A tryptophan on a loop is the most distinctive residue of this site on the DUF6593 domain-containing protein from Sphaerobolus stellatus. The site also includes an arginine-rich loop and a helix bearing a tyrosine and more arginines. The binder has 69 residues in three helices. All structures here are computed, and each binding outcome is a prediction from the modelled interface, not a measurement.

Target sequence: METLYFVQHDQFSTSVVPALDSEDVLYNIESNIQSDGSRSTDILKTSEDAEKDGLQLASVSYFDWNDTVVKFGAKSFDLNAFLRRRNLYSNSRVFVGPDGQTYKWSIRGKGLELHQADSRELIVRSHPPKEGTLFSKQRHASLEIARKHVTDDSKMLDAIIITYCIMQHKLDERLQYRYP

Starting binder: MPLSPAEEEREDFILLVADAVRYYRYLERKEPLTPEEQRLREEAIDIVTTATQNGYDVEEIAERARRAR

Folding the sequences together gives this model.
């Protein structure tokens, strides 16, 4: 397992780094309110060339009563087609990775876990942030990710980051409803 | 004040109902539905029906969930 860190407490306006003291930003996540009032989250991958602008991997638009829309370039997809639910009694969602395998996100306590659906291998475990106080240090949000997906398959890592952002948004919506 | 176990169970069911309403509205506009989507539609109907039969105000639940975003 290798760990990636979210630099900012707000996981929807932050950078993803391999170490908190690293200058190597892997992804930038930016959230904005659209002109129609909907929230949009853009996920950008940092260029191999440090002097070039990053590539926008995805843009996710969240609506009140309509399905979430995920854009990859010029193409748009309904979230429920991309990151589908198998039943309404759980908050689990599944997607097909770039390797053709099925992966399942599940809520585990206050965090999220990603498993390969067939083997049940743990692929990702998320760790929620903890607010700092005068007397205790902030804990940054982080993702523990299976090493093979960090070092060997950048397309799978991209999919992990995109789907995690969506799942974390949905988890936050659930928590806001319960504890407004 | 922290919720009691009974209050937490009630809030969990209310969240389920809210989610069922949201998913039903999504599927209502989608044609044709896959067999999996047809099953999910029926699950949503069952959840809403159960909530109504147990005295929950489904319209209020849906509106509260919308505002919590």
């Amino acid at each position: 397992m290798e760990t990636l860190y979210f630099v900012q407490h707000d996981q929807f306006s932050t950078s993803v780094v391999p170490a908190l003291d690293s200058e190597d930003v892997l992804y930038n996540i930016e959230s904005n309110i659209q002109s129609d009032g909907s929230r949009s989250t853009d996920i950008l991958k940092t260029s191999e060339d440090a002097e070039k602008d990053g590539l926008q991997l995805a843009s996710v638009s969240y609506f009140d009563w309509n399905d979430t829309v995920v854009k990859f370039g010029a193409k748009s997809f309904d979230l429920n087609a991309f990151l589908r639910r198998r039943n309404l009694y759980s908050n689990s969602r599944v997607f097909v990775g770039p390797d053709g395998q099925t992966y399942k996100w599940s809520i585990r306590g206050k965090g999220l876990e990603l498993h390969q659906a067939d083997s049940r291998e743990l692929i990702v475990r998320s760790h929620p942030p903890k607010e700092g106080t005068l007397f205790s240090k902030q804990r940054h949000a982080s993702l523990e990710i299976a090493r093979k997906h960090v070092t060997d398959d950048s397309k799978m890592l991209d999919a992990i980051i995109i789907t995690y952002c969506i799942m974390q948004h949905k988890l936050d919506e659930r928590l806001q409803y319960r504890y407004p | 004040m922290p919720l009691s176990p009974a209050e937490e169970e009630r809030e969990d069911f209310i969240l389920l109902v809210a989610d069922a309403v949201r998913y039903y509205r999504y599927l209502e506009r989608k044609e044709p539905l896959t067999p999996e989507e047809q099953r999910l539609r029926e699950e949503a109907i069952d959840i809403v029906t159960t909530a109504t039969q147990n005295g929950y105000d489904v319209e209020e639940i849906a509106e509260r969930a919308r505002r919590a975003r």

Each mutant is built on the best design so far, the reference, and compared with it.

We begin with E43H in binder helix 2, where the glutamate lies against the target's Asn87 and Tyr89 and hydrogen-bonds to the Leu88 backbone. The mutation is predicted to compromise affinity. The mutant has no reliable pose; perhaps a rigid ring cannot reach the backbone as the flexible glutamate does.

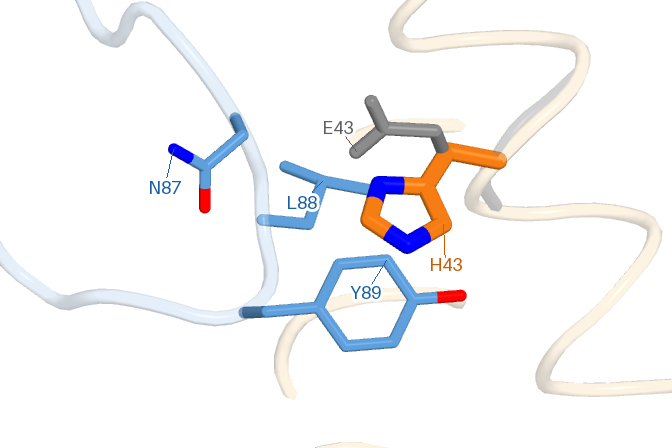
E43H overlaid on the reference pose beside the target's Asn87, Leu88 and Tyr89, with the old side chain gray, the new one orange and target residues blue. The close-ups each come from a single predicted structure, whose polar contacts are dashed; a bond that most other predictions lack is treated as absent in the text.

E36Y, in the same helix, replaces a glutamate that forms a salt bridge with the target's Arg84. This mutant is expected to bind less strongly than the reference. Its placement is uncertain, but losing a negative charge beside an arginine-rich loop is a plausible cause.

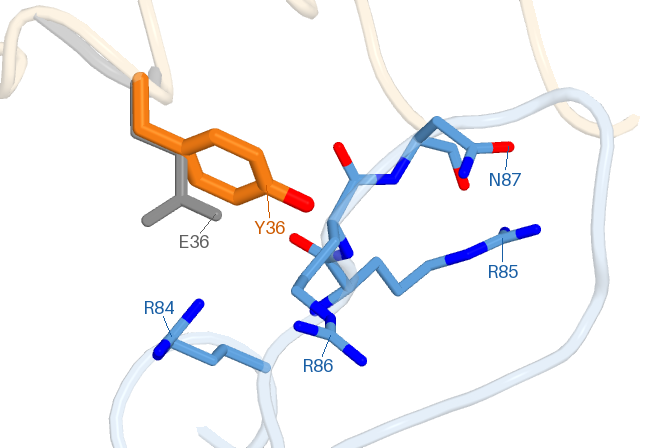
E36Y overlaid on the reference pose, with the target's Arg84 through Asn87.

Y23R and R29S come together in helix 1. Tyr23 rests on the target's Asn80 and Leu88, and Arg29 hydrogen-bonds to its Asn66. The predicted outcome is a large loss, with no dependable pose. An arginine near the target's Arg85 may be repelled, and serine may be too short to reach Asn66, but the effects cannot be separated.

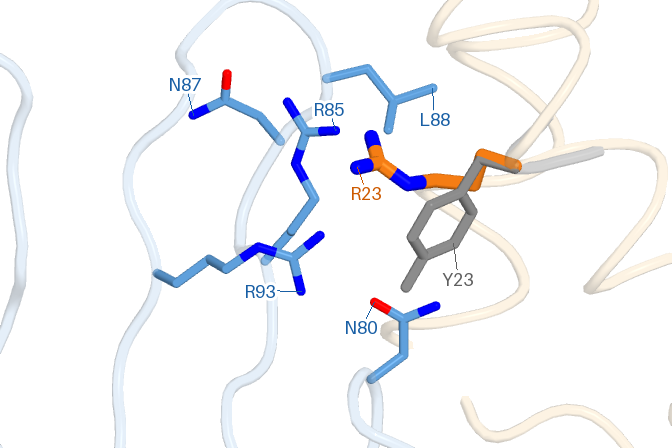
Y23R overlaid on the reference pose, near the target's Asn80, Arg85 and Leu88.

A18M lengthens a helix 1 alanine that only grazes the target's Trp65. The modelled effect on binding is strongly favorable, and this becomes the reference. Met18 settles against the target's Tyr177, probably filling space with a flexible, nonpolar chain. The gain comes although binder Asp12, Ile14 and Arg22 give up contacts with the target's Arg174, Tyr177 and Phe63 backbone, respectively.

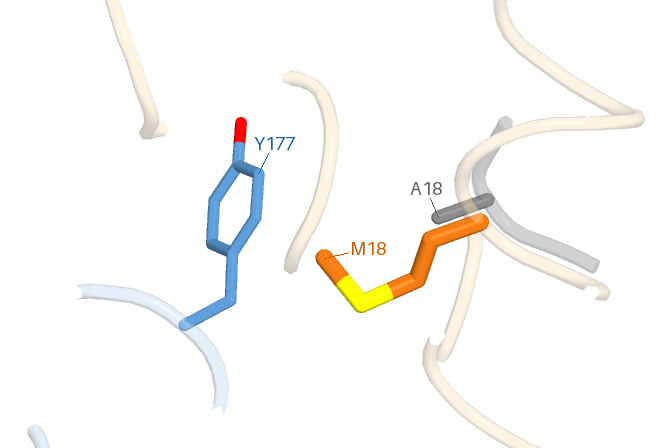
A18M with the target's Tyr177.

D46A changes a helix 2 aspartate with no steady target contact, while A68L changes an alanine in the binder's tail that touches the target's Tyr177. Computed affinity stands above that of the reference, so both carry forward. Ala46 just brushes the target's Tyr89, Leu68 has no lasting partner, and binder Ile47 leaves the target's Leu88. These contacts do not explain the gain.

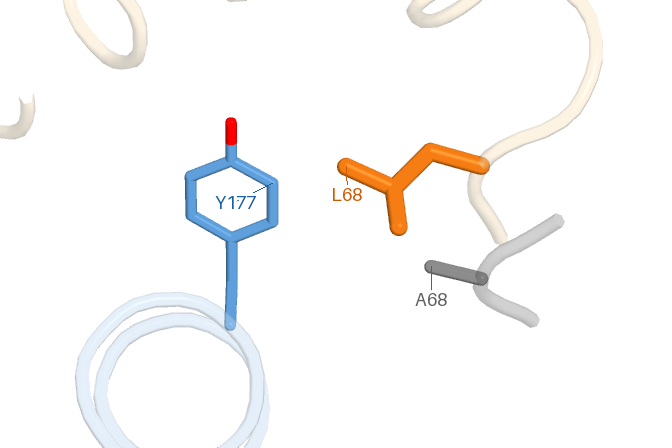
A68L with the target's Tyr177.

L15F enlarges a helix 1 leucine lying against the target's Arg174, Tyr177 and Arg178. The mutation is predicted to leave affinity about unchanged, and the leucine stays. Phe15 keeps Arg174 and Tyr177 but not Arg178, while binder Arg22 and Tyr26 gain contacts with the target's Asn66. This surface seems to accept either hydrophobic shape.

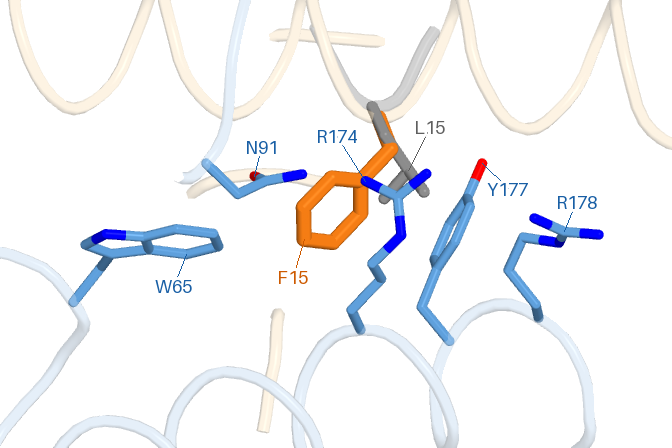
L15F with the target's Arg174, Tyr177 and Arg178.

A44Y and I47D both fall in helix 2, where Ala44 skims the target's Leu88 and Ile47 leans on its Tyr89. The mutant is expected to bind far less strongly than the reference and cannot be placed with confidence. A bulky ring could crowd this hydrophobic patch, and a carboxylate would be costly to bury there.

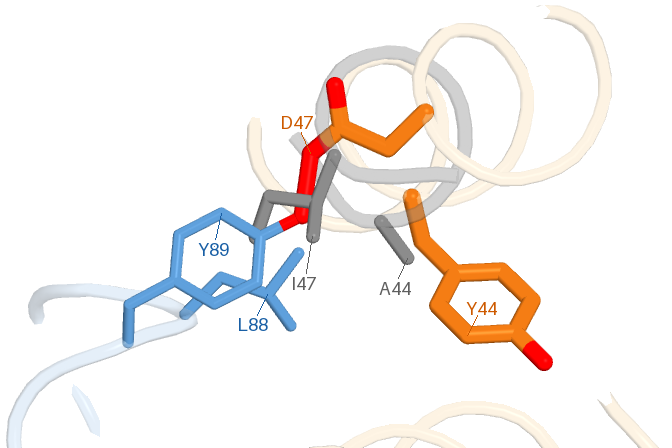
A44Y and I47D with the target's Leu88 and Tyr89.

I14V trims a helix 1 isoleucine at the fringe of the target's Tyr177, and L40E replaces a helix 2 leucine nestled against its Asn87 and Leu88. The computed outcome is a large loss. Val14 now contacts Tyr177, and Glu40 trades the leucine's packing for a salt bridge with the target's Arg84. That may be a poor exchange, though the valine could also contribute.

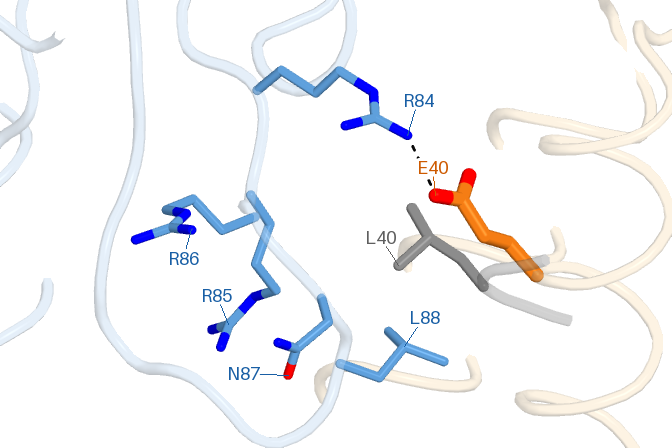
L40E with the target's Arg84 through Leu88.

R22M replaces a helix 1 arginine lying on the target's Trp65, and A46S alters the alanine at the edge of its Tyr89. The predicted effect is detrimental. Met22 shifts to the target's Asn66, Ser46 makes no steady contact, and binder Tyr26 loses a hydrogen bond to the target's Asp78. Arginine may better suit this region, which is rich in aspartates.

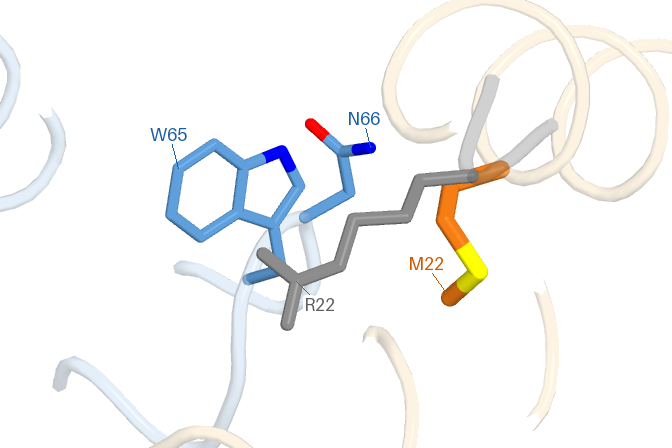
R22M with the target's Trp65 and Asn66.

Next come Y23M and R39E. Binder Tyr23 now spans the target's Asn80, Arg85 and Leu88, and Arg39, in helix 2, hydrogen-bonds to the Arg86 backbone. Modelled affinity falls below that of the reference. Met23 keeps only Leu88, and Glu39 finds no partner despite the nearby arginines. Either the broad ring or the backbone bond may be missed, as glutamate cannot donate to a carbonyl.

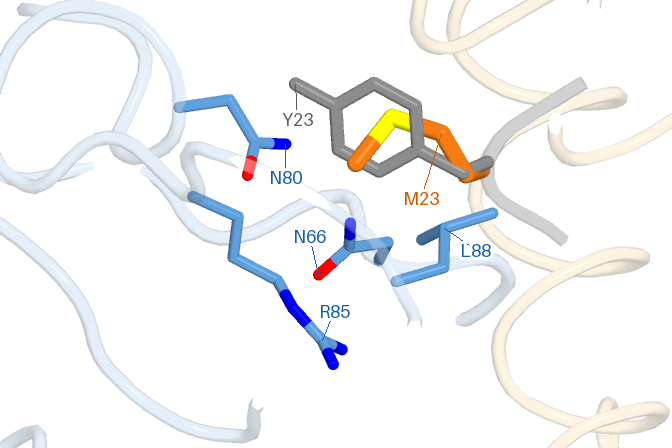
Y23M with the target's Asn80, Arg85 and Leu88.

E8K and E43R each reverse a charge. Glu8, in helix 1, pairs with the target's Arg178, while Glu43 lies along Asn87, Leu88 and Tyr89 and keeps its backbone bond. The pair is predicted to compromise affinity severely, and no convincing pose emerges. Added positive charge facing an arginine-rich surface is the likely problem.

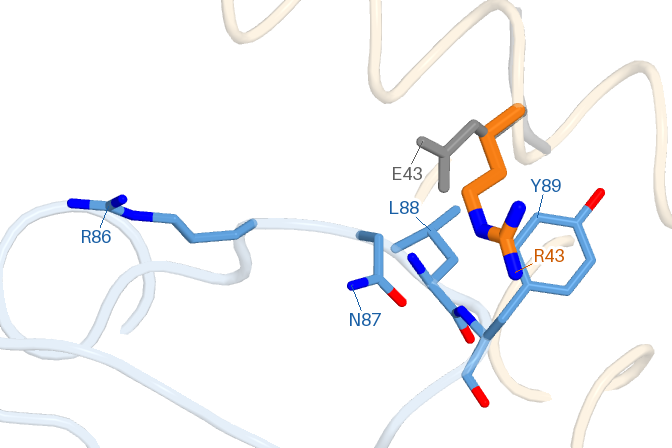
E43R overlaid on the reference pose, with the target's Arg86 through Tyr89.

K30L changes a binder loop lysine that has no steady target contact, and E43Q turns that same glutamate on Asn87, Leu88 and Tyr89 into an amide. The mutant is expected to bind more strongly and becomes the reference. Gln43 retains the Leu88 backbone bond and adds a hydrogen bond to Asn87, while Leu30 stays clear of the target. Elsewhere, binder Glu11 hydrogen-bonds to the target's Tyr177 and binder Arg29 pairs with its Asp78. Unlike histidine or arginine, glutamine preserves glutamate's shape, and it can donate as well as accept hydrogen bonds. That could explain the gain, but K30L may share the credit.

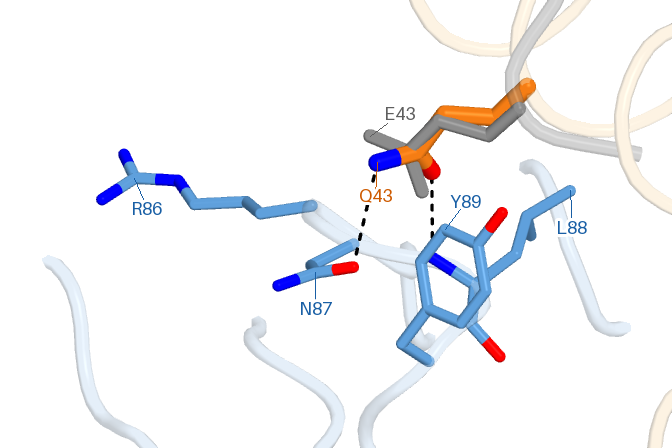
E43Q with the target's Arg86 through Tyr89.

R22E and R64I replace arginines in helices 1 and 3, which now rest on the target's Asn66 and Tyr177, respectively. The predicted outcome is a large loss, and the pose is unresolved. Glu22 might be repelled by the target's Asp67 and Asp78, while isoleucine may lack the reach to cover Tyr177.

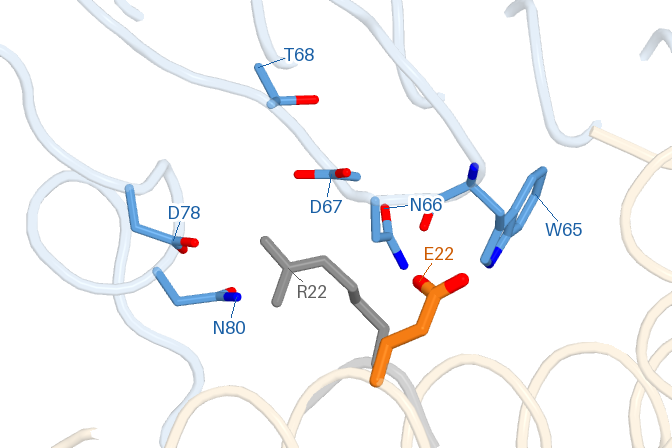
R22E overlaid on the reference pose, near the target's Trp65, Asn66, Asp67 and Asp78.

M18L alters the methionine, which has no steady target contact in this reference, and R29Y replaces the arginine paired with the target's Asp78. The modelled effect is strongly detrimental. Leu18 contacts the target's Trp65 and Tyr177, but Tyr29 engages nothing, and binder Glu11 loses its bond to Tyr177. The missing salt bridge may matter, or the branched leucine may shift the helix; added contacts need not mean a better fit.

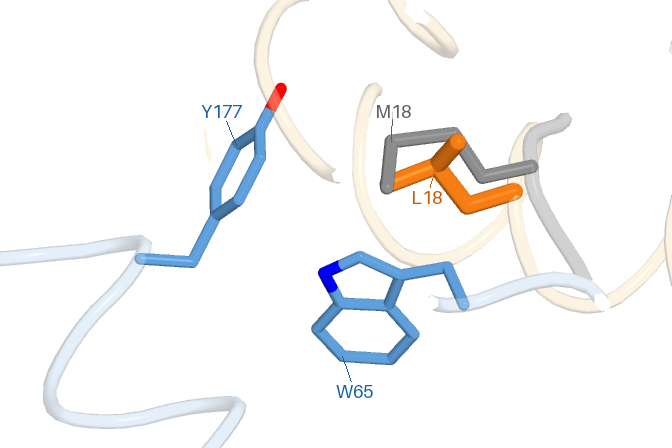
M18L with the target's Trp65 and Tyr177.

D19Y replaces the helix 1 aspartate that bridges to the target's Arg85, and R67M changes a helix 3 arginine in glancing contact with its Asp64. Computed affinity stands far below that of the reference, without a trustworthy pose. I suspect the exchange of a compact ion pair for a bulky ring, although neither mutation is tested alone.

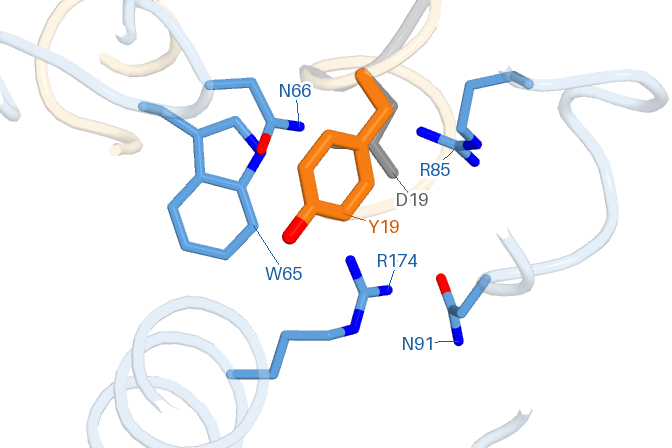
D19Y overlaid on the reference pose, near the target's Trp65, Arg85 and Arg174.

L40P replaces the helix 2 leucine that now covers the target's Arg86, Asn87 and Leu88. The mutation is predicted to compromise affinity severely. Pro40 reaches only Leu88. Like glutamate, it gives up leucine's broad packing, and it probably also distorts the helix.

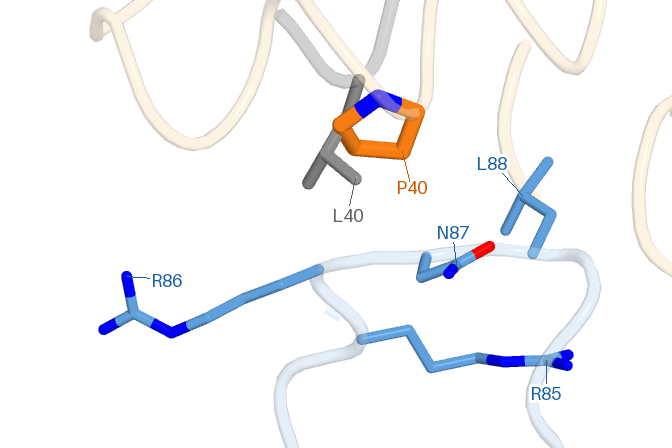
L40P with the target's Arg85 through Leu88.

The best design overall is therefore the K30L and E43Q mutant, which also carries A18M, D46A and A68L. Its interface is modelled with confidence, and it is predicted to bind far better than the start.

Final binder: MPLSPAEEEREDFILLVMDAVRYYRYLERLEPLTPEEQRLREQAIAIVTTATQNGYDVEEIAERARRLR

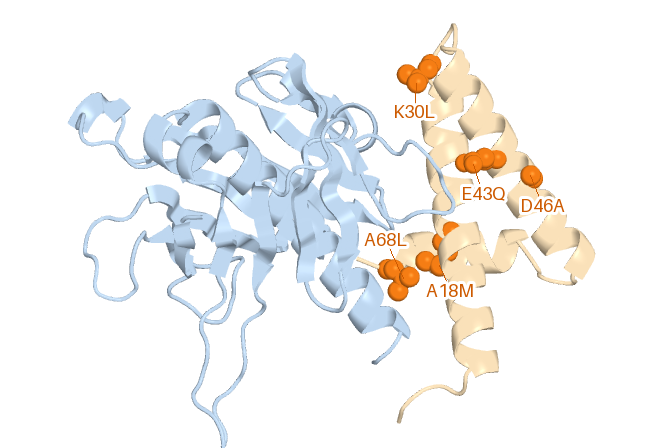
The final complex, with the target pale blue, the binder pale orange and side chains that differ from the start shown as orange spheres.

For this target, the predictions favor close packing on the loop from Arg84 to Tyr89: binder Leu40 and Ile47 as hydrophobes, Tyr23 as a broad ring, and Gln43 as a flexible hydrogen-bonding partner. Around the target's Tyr177, they favor leucine or phenylalanine at binder position 15 and the long Arg64. Methionine at 18 brings the clearest single gain, although its direct contact does not persist.

The favored charges follow the local surface. Binder Asp12, Asp19 and Glu36 meet the target's Arg178, Arg85 and Arg84, while binder Arg22 and Arg29 face Asn66 and Asp78. The predictions argue against reversing charges at the interface, putting acids in place of the helix 2 hydrophobes, or introducing proline at 40. Much of this rests on paired mutations, so the advice is firmest at binder positions 15, 18, 36, 40 and 43, which were also changed singly.